# Mutating a minibinder against signal peptidase I

The target is signal peptidase I from Brevefilum fermentans.

Target sequence: MNIVITEKNLSCDTQAFSAIAIDLLDAGRTLRFTAKGGSMDPLIRDGDTLFLAPADPSRIKFGDVVFFVNGGGKPLIHRVIKTQKRGKDRWLLIRGDRANNVDGYFPPSEIFGRVIAVERVGQQIRADQPVYKFLGRLAAWRSRVFSASPRLFSLIYQLIKRIPSFKHYLS

Starting minibinder sequence: MKKYADEFLAKLKSKGGIRKAELIDEDDDNWIYLLYFASSKDKKKKTRIYLVIDKDSGTGRLYISSDDGKSKFEIEILDVYR

Every structure and outcome described here is a computed prediction, and none has been measured in the lab.

## K15->G

Binder K15, in helix 1, becomes glycine. The starting design has no reliable placement on the target, so the lysine has no contacts to assign. The mutation is predicted to weaken binding. The variant cannot be placed either, leaving no contacts to explain the result.

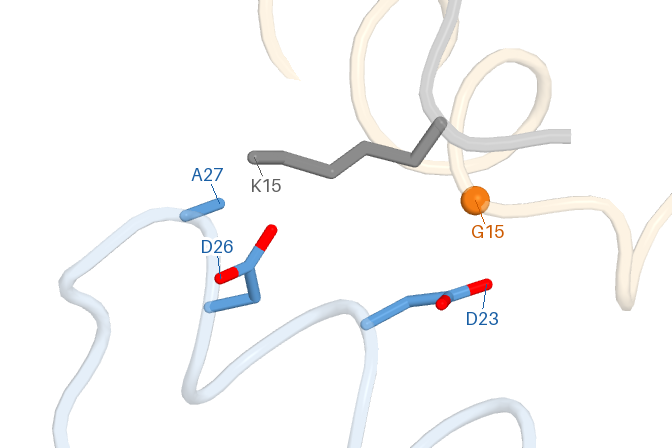
K15->G near target D23, D26 and A27, with the old side chain in gray, the new one in orange and target residues in blue. Dashes in these pictures mark polar contacts in a single prediction; the text counts only contacts that most of the models share.

## L12->A

In the same helix, binder L12, whose partners are equally uncertain, is trimmed to alanine. The predicted effect is negative. The binding mode stays unresolved, so a cost from lost hydrophobic bulk is only a guess.

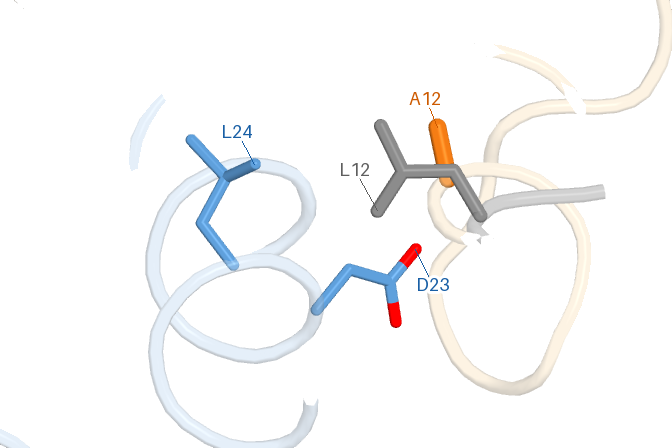
L12->A beside target D23 and L24.

## F37->L

Binder F37, in strand 2 and with no defined target contacts, becomes leucine. This is predicted to strengthen binding, and the design becomes the current lead. The binder now adopts a definite pose, with L37 against A16 and I20 on a target helix. Leucine may fit this small hydrophobic patch more easily than a rigid aromatic ring.

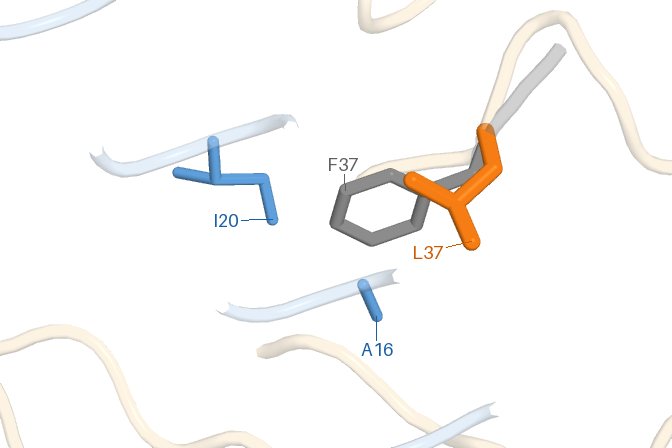
F37->L with target A16 and I20.

## G17->R

Arginine replaces binder G17, a loop residue whose backbone hydrogen-bonds to target D23. The mutation is predicted to be tolerated, without benefit, and is not kept. R17 lies against target A19 and D23 and forms a salt bridge with the latter. However, binder L12 loses target D23 and binder I64 loses target A16, which may cancel the gain.

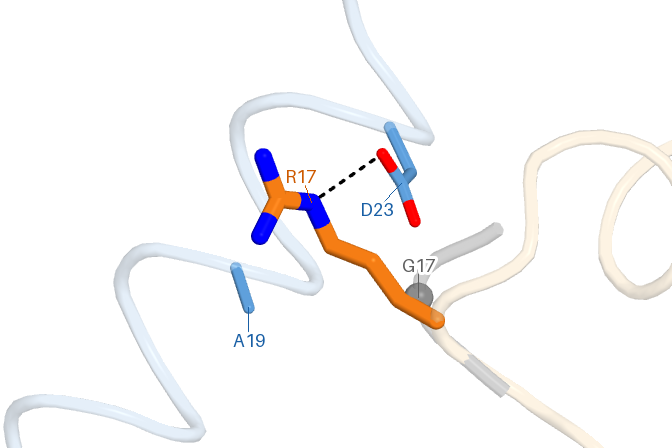
G17->R next to target A19 and D23.

## K15->G on the F37->L background

In the current lead, binder K15 rests on target D23, D26 and A27, forming a salt bridge with D26. Changing it to glycine now has a neutral predicted effect, and the lysine stays. G15 only grazes D23, while binder I64 picks up target D13. The salt bridge seems to be worth little here, as is common for ion pairs exposed to water.

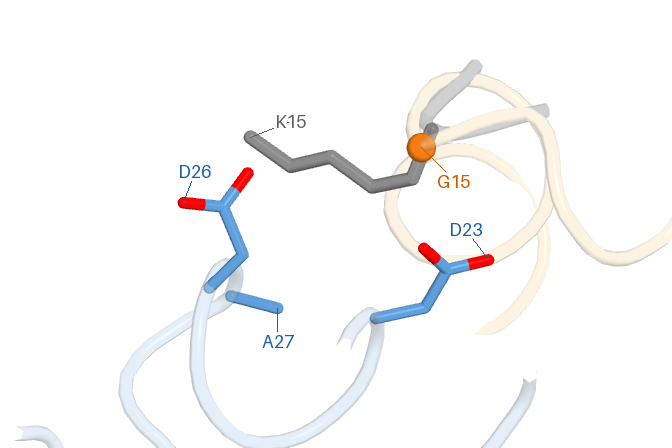
K15->G with target D23, D26 and A27.

## S65->G

Binder S65, a loop residue in marginal contact with target D13, becomes glycine. This is predicted to strengthen binding greatly, making F37->L/S65->G the current lead. G65 itself still only brushes D13, but binder T47 and K72 now pack against that aspartate, while binder I64 leaves target A16. The benefit is probably indirect, with a smaller, more flexible residue letting its neighbors settle onto the target.

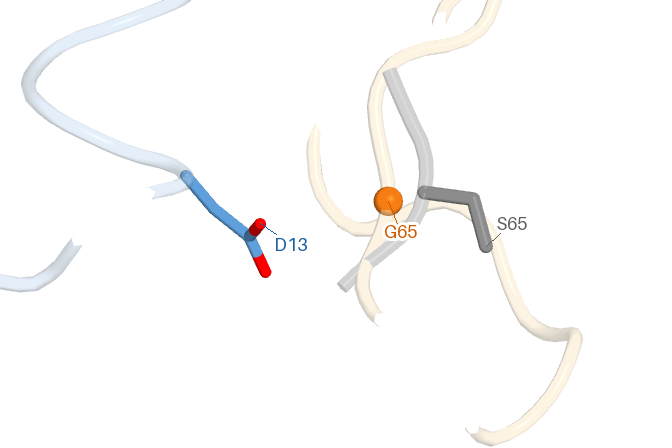
S65->G near target D13.

## G17->R on the F37->L/S65->G background

Binder G17, still hydrogen-bonded through its backbone to target D23, is again changed to arginine. Predicted binding is essentially unchanged, so glycine remains. R17 makes the same salt bridge to D23 and packs against target A19 and D23, but this time binder L37 loses target I20. Again the arginine appears to trade existing packing for its new contacts.

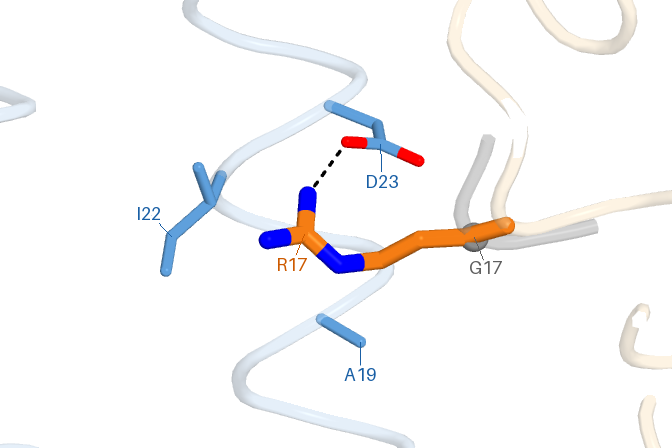
G17->R with target A19, I22 and D23.

## L12->I

Binder L12, which now sits against target D23 and L24, is swapped for its isomer isoleucine. The mutation is predicted to be very damaging. I12 holds only L24, and the binder shifts on the target. Since both side chains are hydrophobic, leucine's particular shape and reach probably matter, which would also fit the earlier result with alanine.

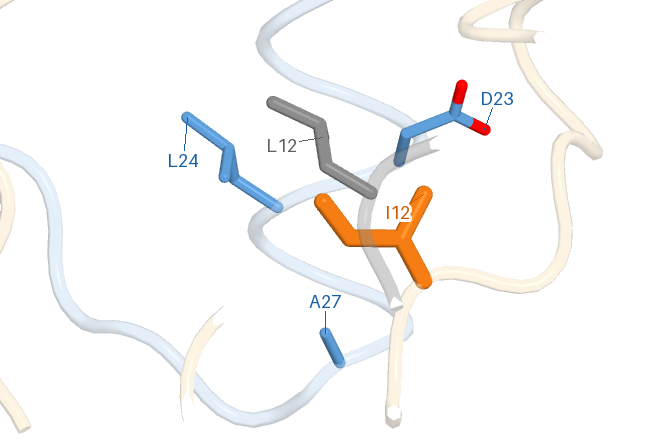
L12->I among target D23, L24 and A27.

## L78->F

Phenylalanine replaces binder L78, a loop residue that pairs its backbone with target T30 and nestles against T30, R32 and F51. The predicted effect is strongly negative. No dependable pose remains. The ring may be too bulky for this site, prying apart the backbone pairing beside it.

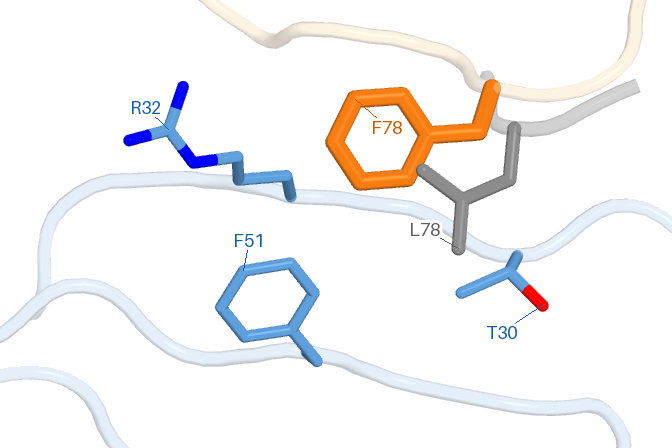
L78->F with target T30, R32 and F51.

## V80->E

Further along that loop, binder V80 makes a backbone hydrogen bond to target R29. Mutating it to glutamate is predicted to weaken binding sharply. The complex is no longer well defined. An acid near arginine might look attractive, but the existing bond uses the main chain, and glutamate may disturb the conformation that presents it.

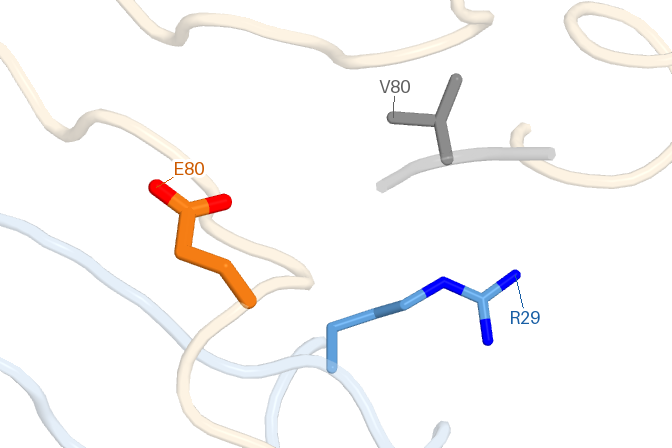
V80->E, overlaid on the earlier design's pose, near target R29.

## D79->G

Binder D79, whose backbone also hydrogen-bonds to target R29, becomes glycine. This is predicted to be highly damaging. The binder loses its settled position. Glycine could make the same bond in principle, so the likelier problem is a loop too mobile to hold it.

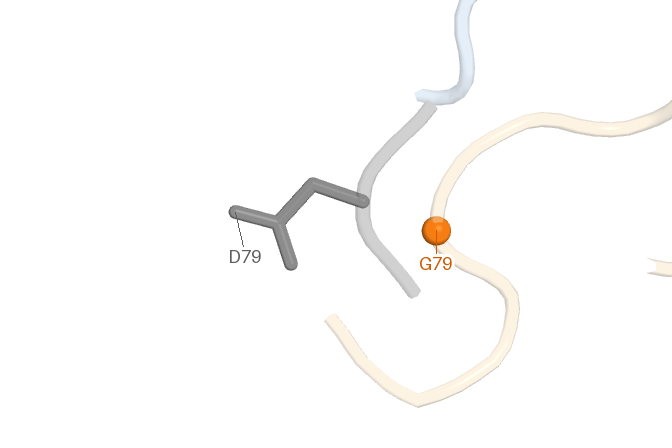
D79->G, with no target residue close enough to draw.

## T47->E

Binder T47, in a loop, hydrogen-bonds to target D13 and contacts both D13 and A16. Replacing it with glutamate has a large negative predicted effect. E47 still touches D13, but the hydrogen bond and the A16 contact disappear, and binder K72 no longer packs against D13. Repulsion between the neighboring carboxylates is the probable cause.

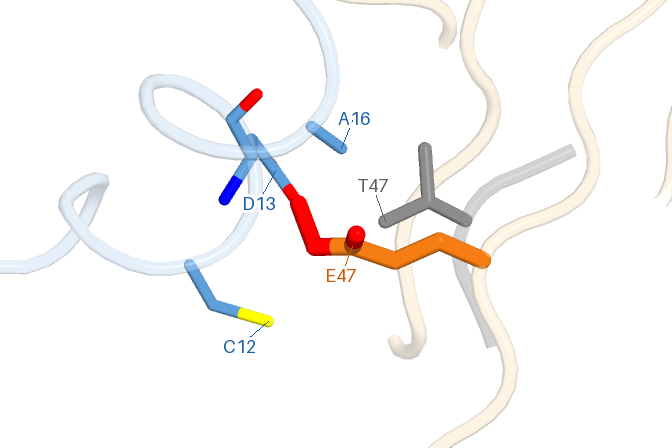
T47->E beside target C12, D13 and A16.

## F73->E

In strand 5, binder F73 covers target D13, T14 and F17. Glutamate here is predicted to weaken binding severely. E73 retains only D13, a like charge, and the pose moves. Binder F8 gains target A27, and the backbones of binder K15 and G16 bond to target D23, while binder K11 leaves target A27 and R29 and binder L12 leaves target L24. Lost aromatic packing is the likely cause, perhaps compounded by repulsion.

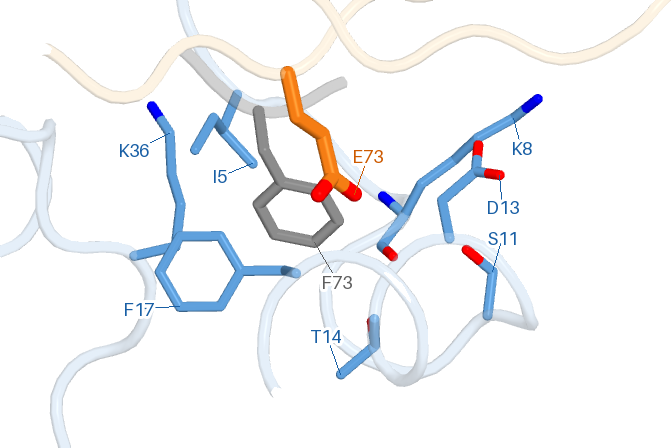
F73->E with nearby target residues, including D13, T14, F17 and K36.

## E76->K

Binder E76, also in strand 5, pairs its backbone with target R32, lies along that arginine and forms a salt bridge with it. Reversing its charge with lysine is predicted to be very damaging. The variant has no trustworthy pose. Turning attraction into repulsion plausibly undoes the strand pairing as well.

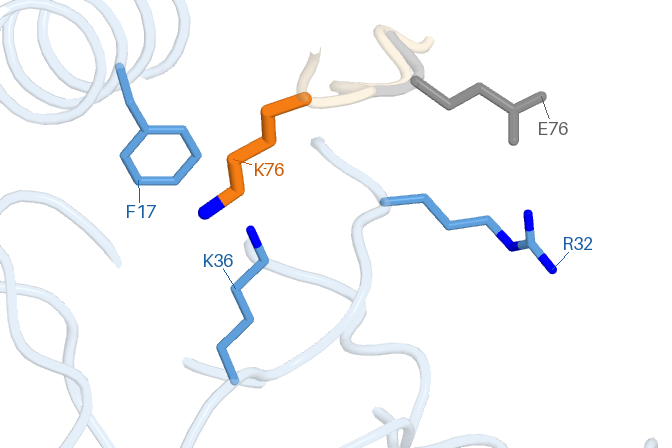
E76->K, overlaid on the earlier design's pose, with target F17, R32 and K36.

## R82->Y

The binder's C-terminal R82, which only skims target G28, R29 and T30, becomes tyrosine. The predicted effect is strongly negative. Y82 keeps just a faint contact with R29, and binder K11 is no longer close to that like charge. These small changes do not explain so large a penalty.

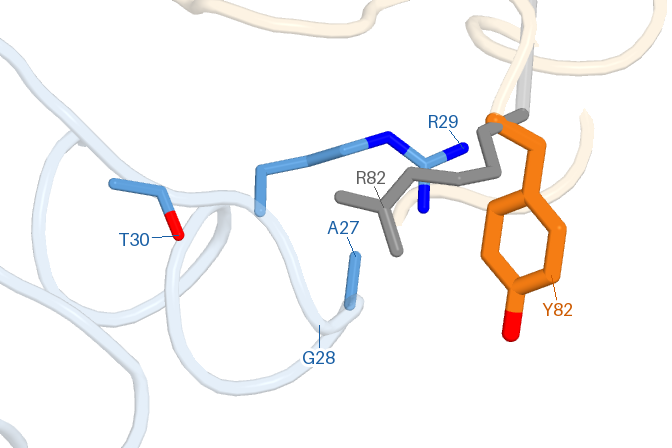
R82->Y near target A27, G28, R29 and T30.

## F73->T

Binder F73, lying across target D13, T14 and F17, is now changed to threonine. This is predicted to weaken binding greatly. No clear binding mode survives. Because threonine is uncharged, repulsion cannot account for both variants at this position, and loss of the large hydrophobic ring is the likely common cause.

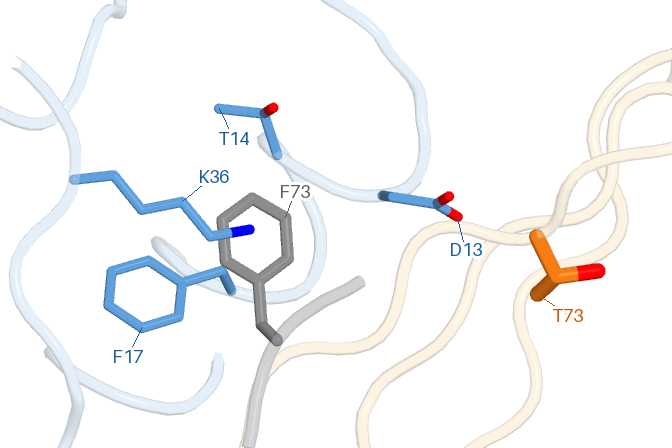
F73->T, overlaid on the earlier design's pose, with target D13, T14, F17 and K36.

## Y81->F

Binder Y81, a loop residue with no persistent target contact, loses its hydroxyl to become phenylalanine. The mutation is predicted to be advantageous and joins the current lead. F81 does not engage the target consistently either, and binder R82 moves near target R29, a like charge. The contacts offer no explanation for the gain.

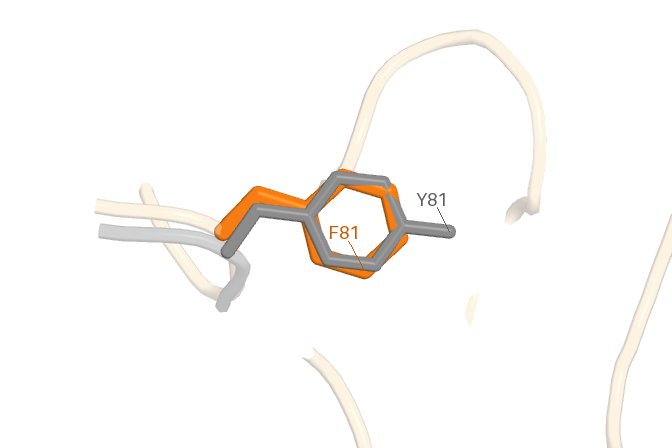
Y81->F, with no target residue near enough to show.

## K43->I

Binder K43, another loop residue without a lasting target partner, becomes isoleucine. This is predicted to be severely damaging. I43 likewise finds no steady partner. Elsewhere, binder F73 gains target N2, binder R61 moves away from target R32, and binder D79 loses both its packing against target R29 and its hydrogen bond to the target T30 backbone. A hydrophobic residue may reshape the loop and disturb the interface indirectly, though that is uncertain.

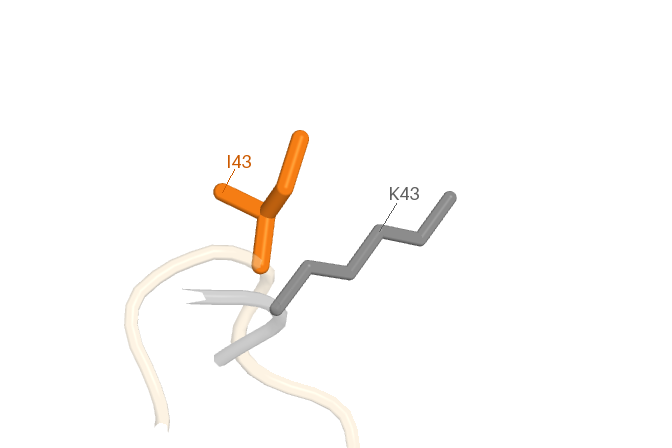
K43->I, with no target residue within drawing range.

## F37->L/S65->G/Y81->F

The best design overall carries F37->L/S65->G/Y81->F. Together these mutations are predicted to strengthen binding greatly over the start, and the interface is modelled with confidence.

Final sequence: MKKYADEFLAKLKSKGGIRKAELIDEDDDNWIYLLYLASSKDKKKKTRIYLVIDKDSGTGRLYIGSDDGKSKFEIEILDVFR

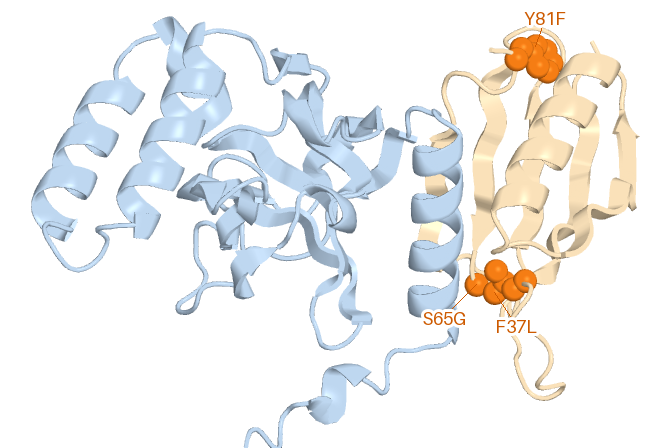
The whole final complex, with the target in pale blue, the binder in pale orange and side chains that differ from the start as orange spheres.

## What this target wants from a binder

The predictions favor a binder that covers the target's helical face from D13 to A27 and pairs with its backbone around T30 and R32. On the helix, they favor well-fitted hydrophobic side chains: leucine at binder position 12 against target D23 and L24, leucine at 37 against target A16 and I20, and phenylalanine at 73 over target D13, T14 and F17. Binder F8, I18, I49, I64, I75 and I77 extend this packing, though none was varied. Near target D13, the preference is for a neutral hydrogen-bonding partner such as binder T47, with glycine at binder position 65.

Along the target strand and its adjoining loop, binder E76 and L78 pair with the backbones of target R32 and T30, while binder D79 and V80 hydrogen-bond to target R29. The predictions favor keeping the acids at 76 and 79, leucine at 78 and valine at 80. They also prefer binder K43, F81 and R82 to the alternatives tried, for reasons the contacts leave unclear.

They disfavor acids facing target D13, a positive charge at binder position 76, and changes in size or branching at binder L12, F73 and L78. Salt bridges from binder positions 15 and 17 to target D26 and D23 bring little predicted benefit, so close packing and backbone pairing appear to take priority.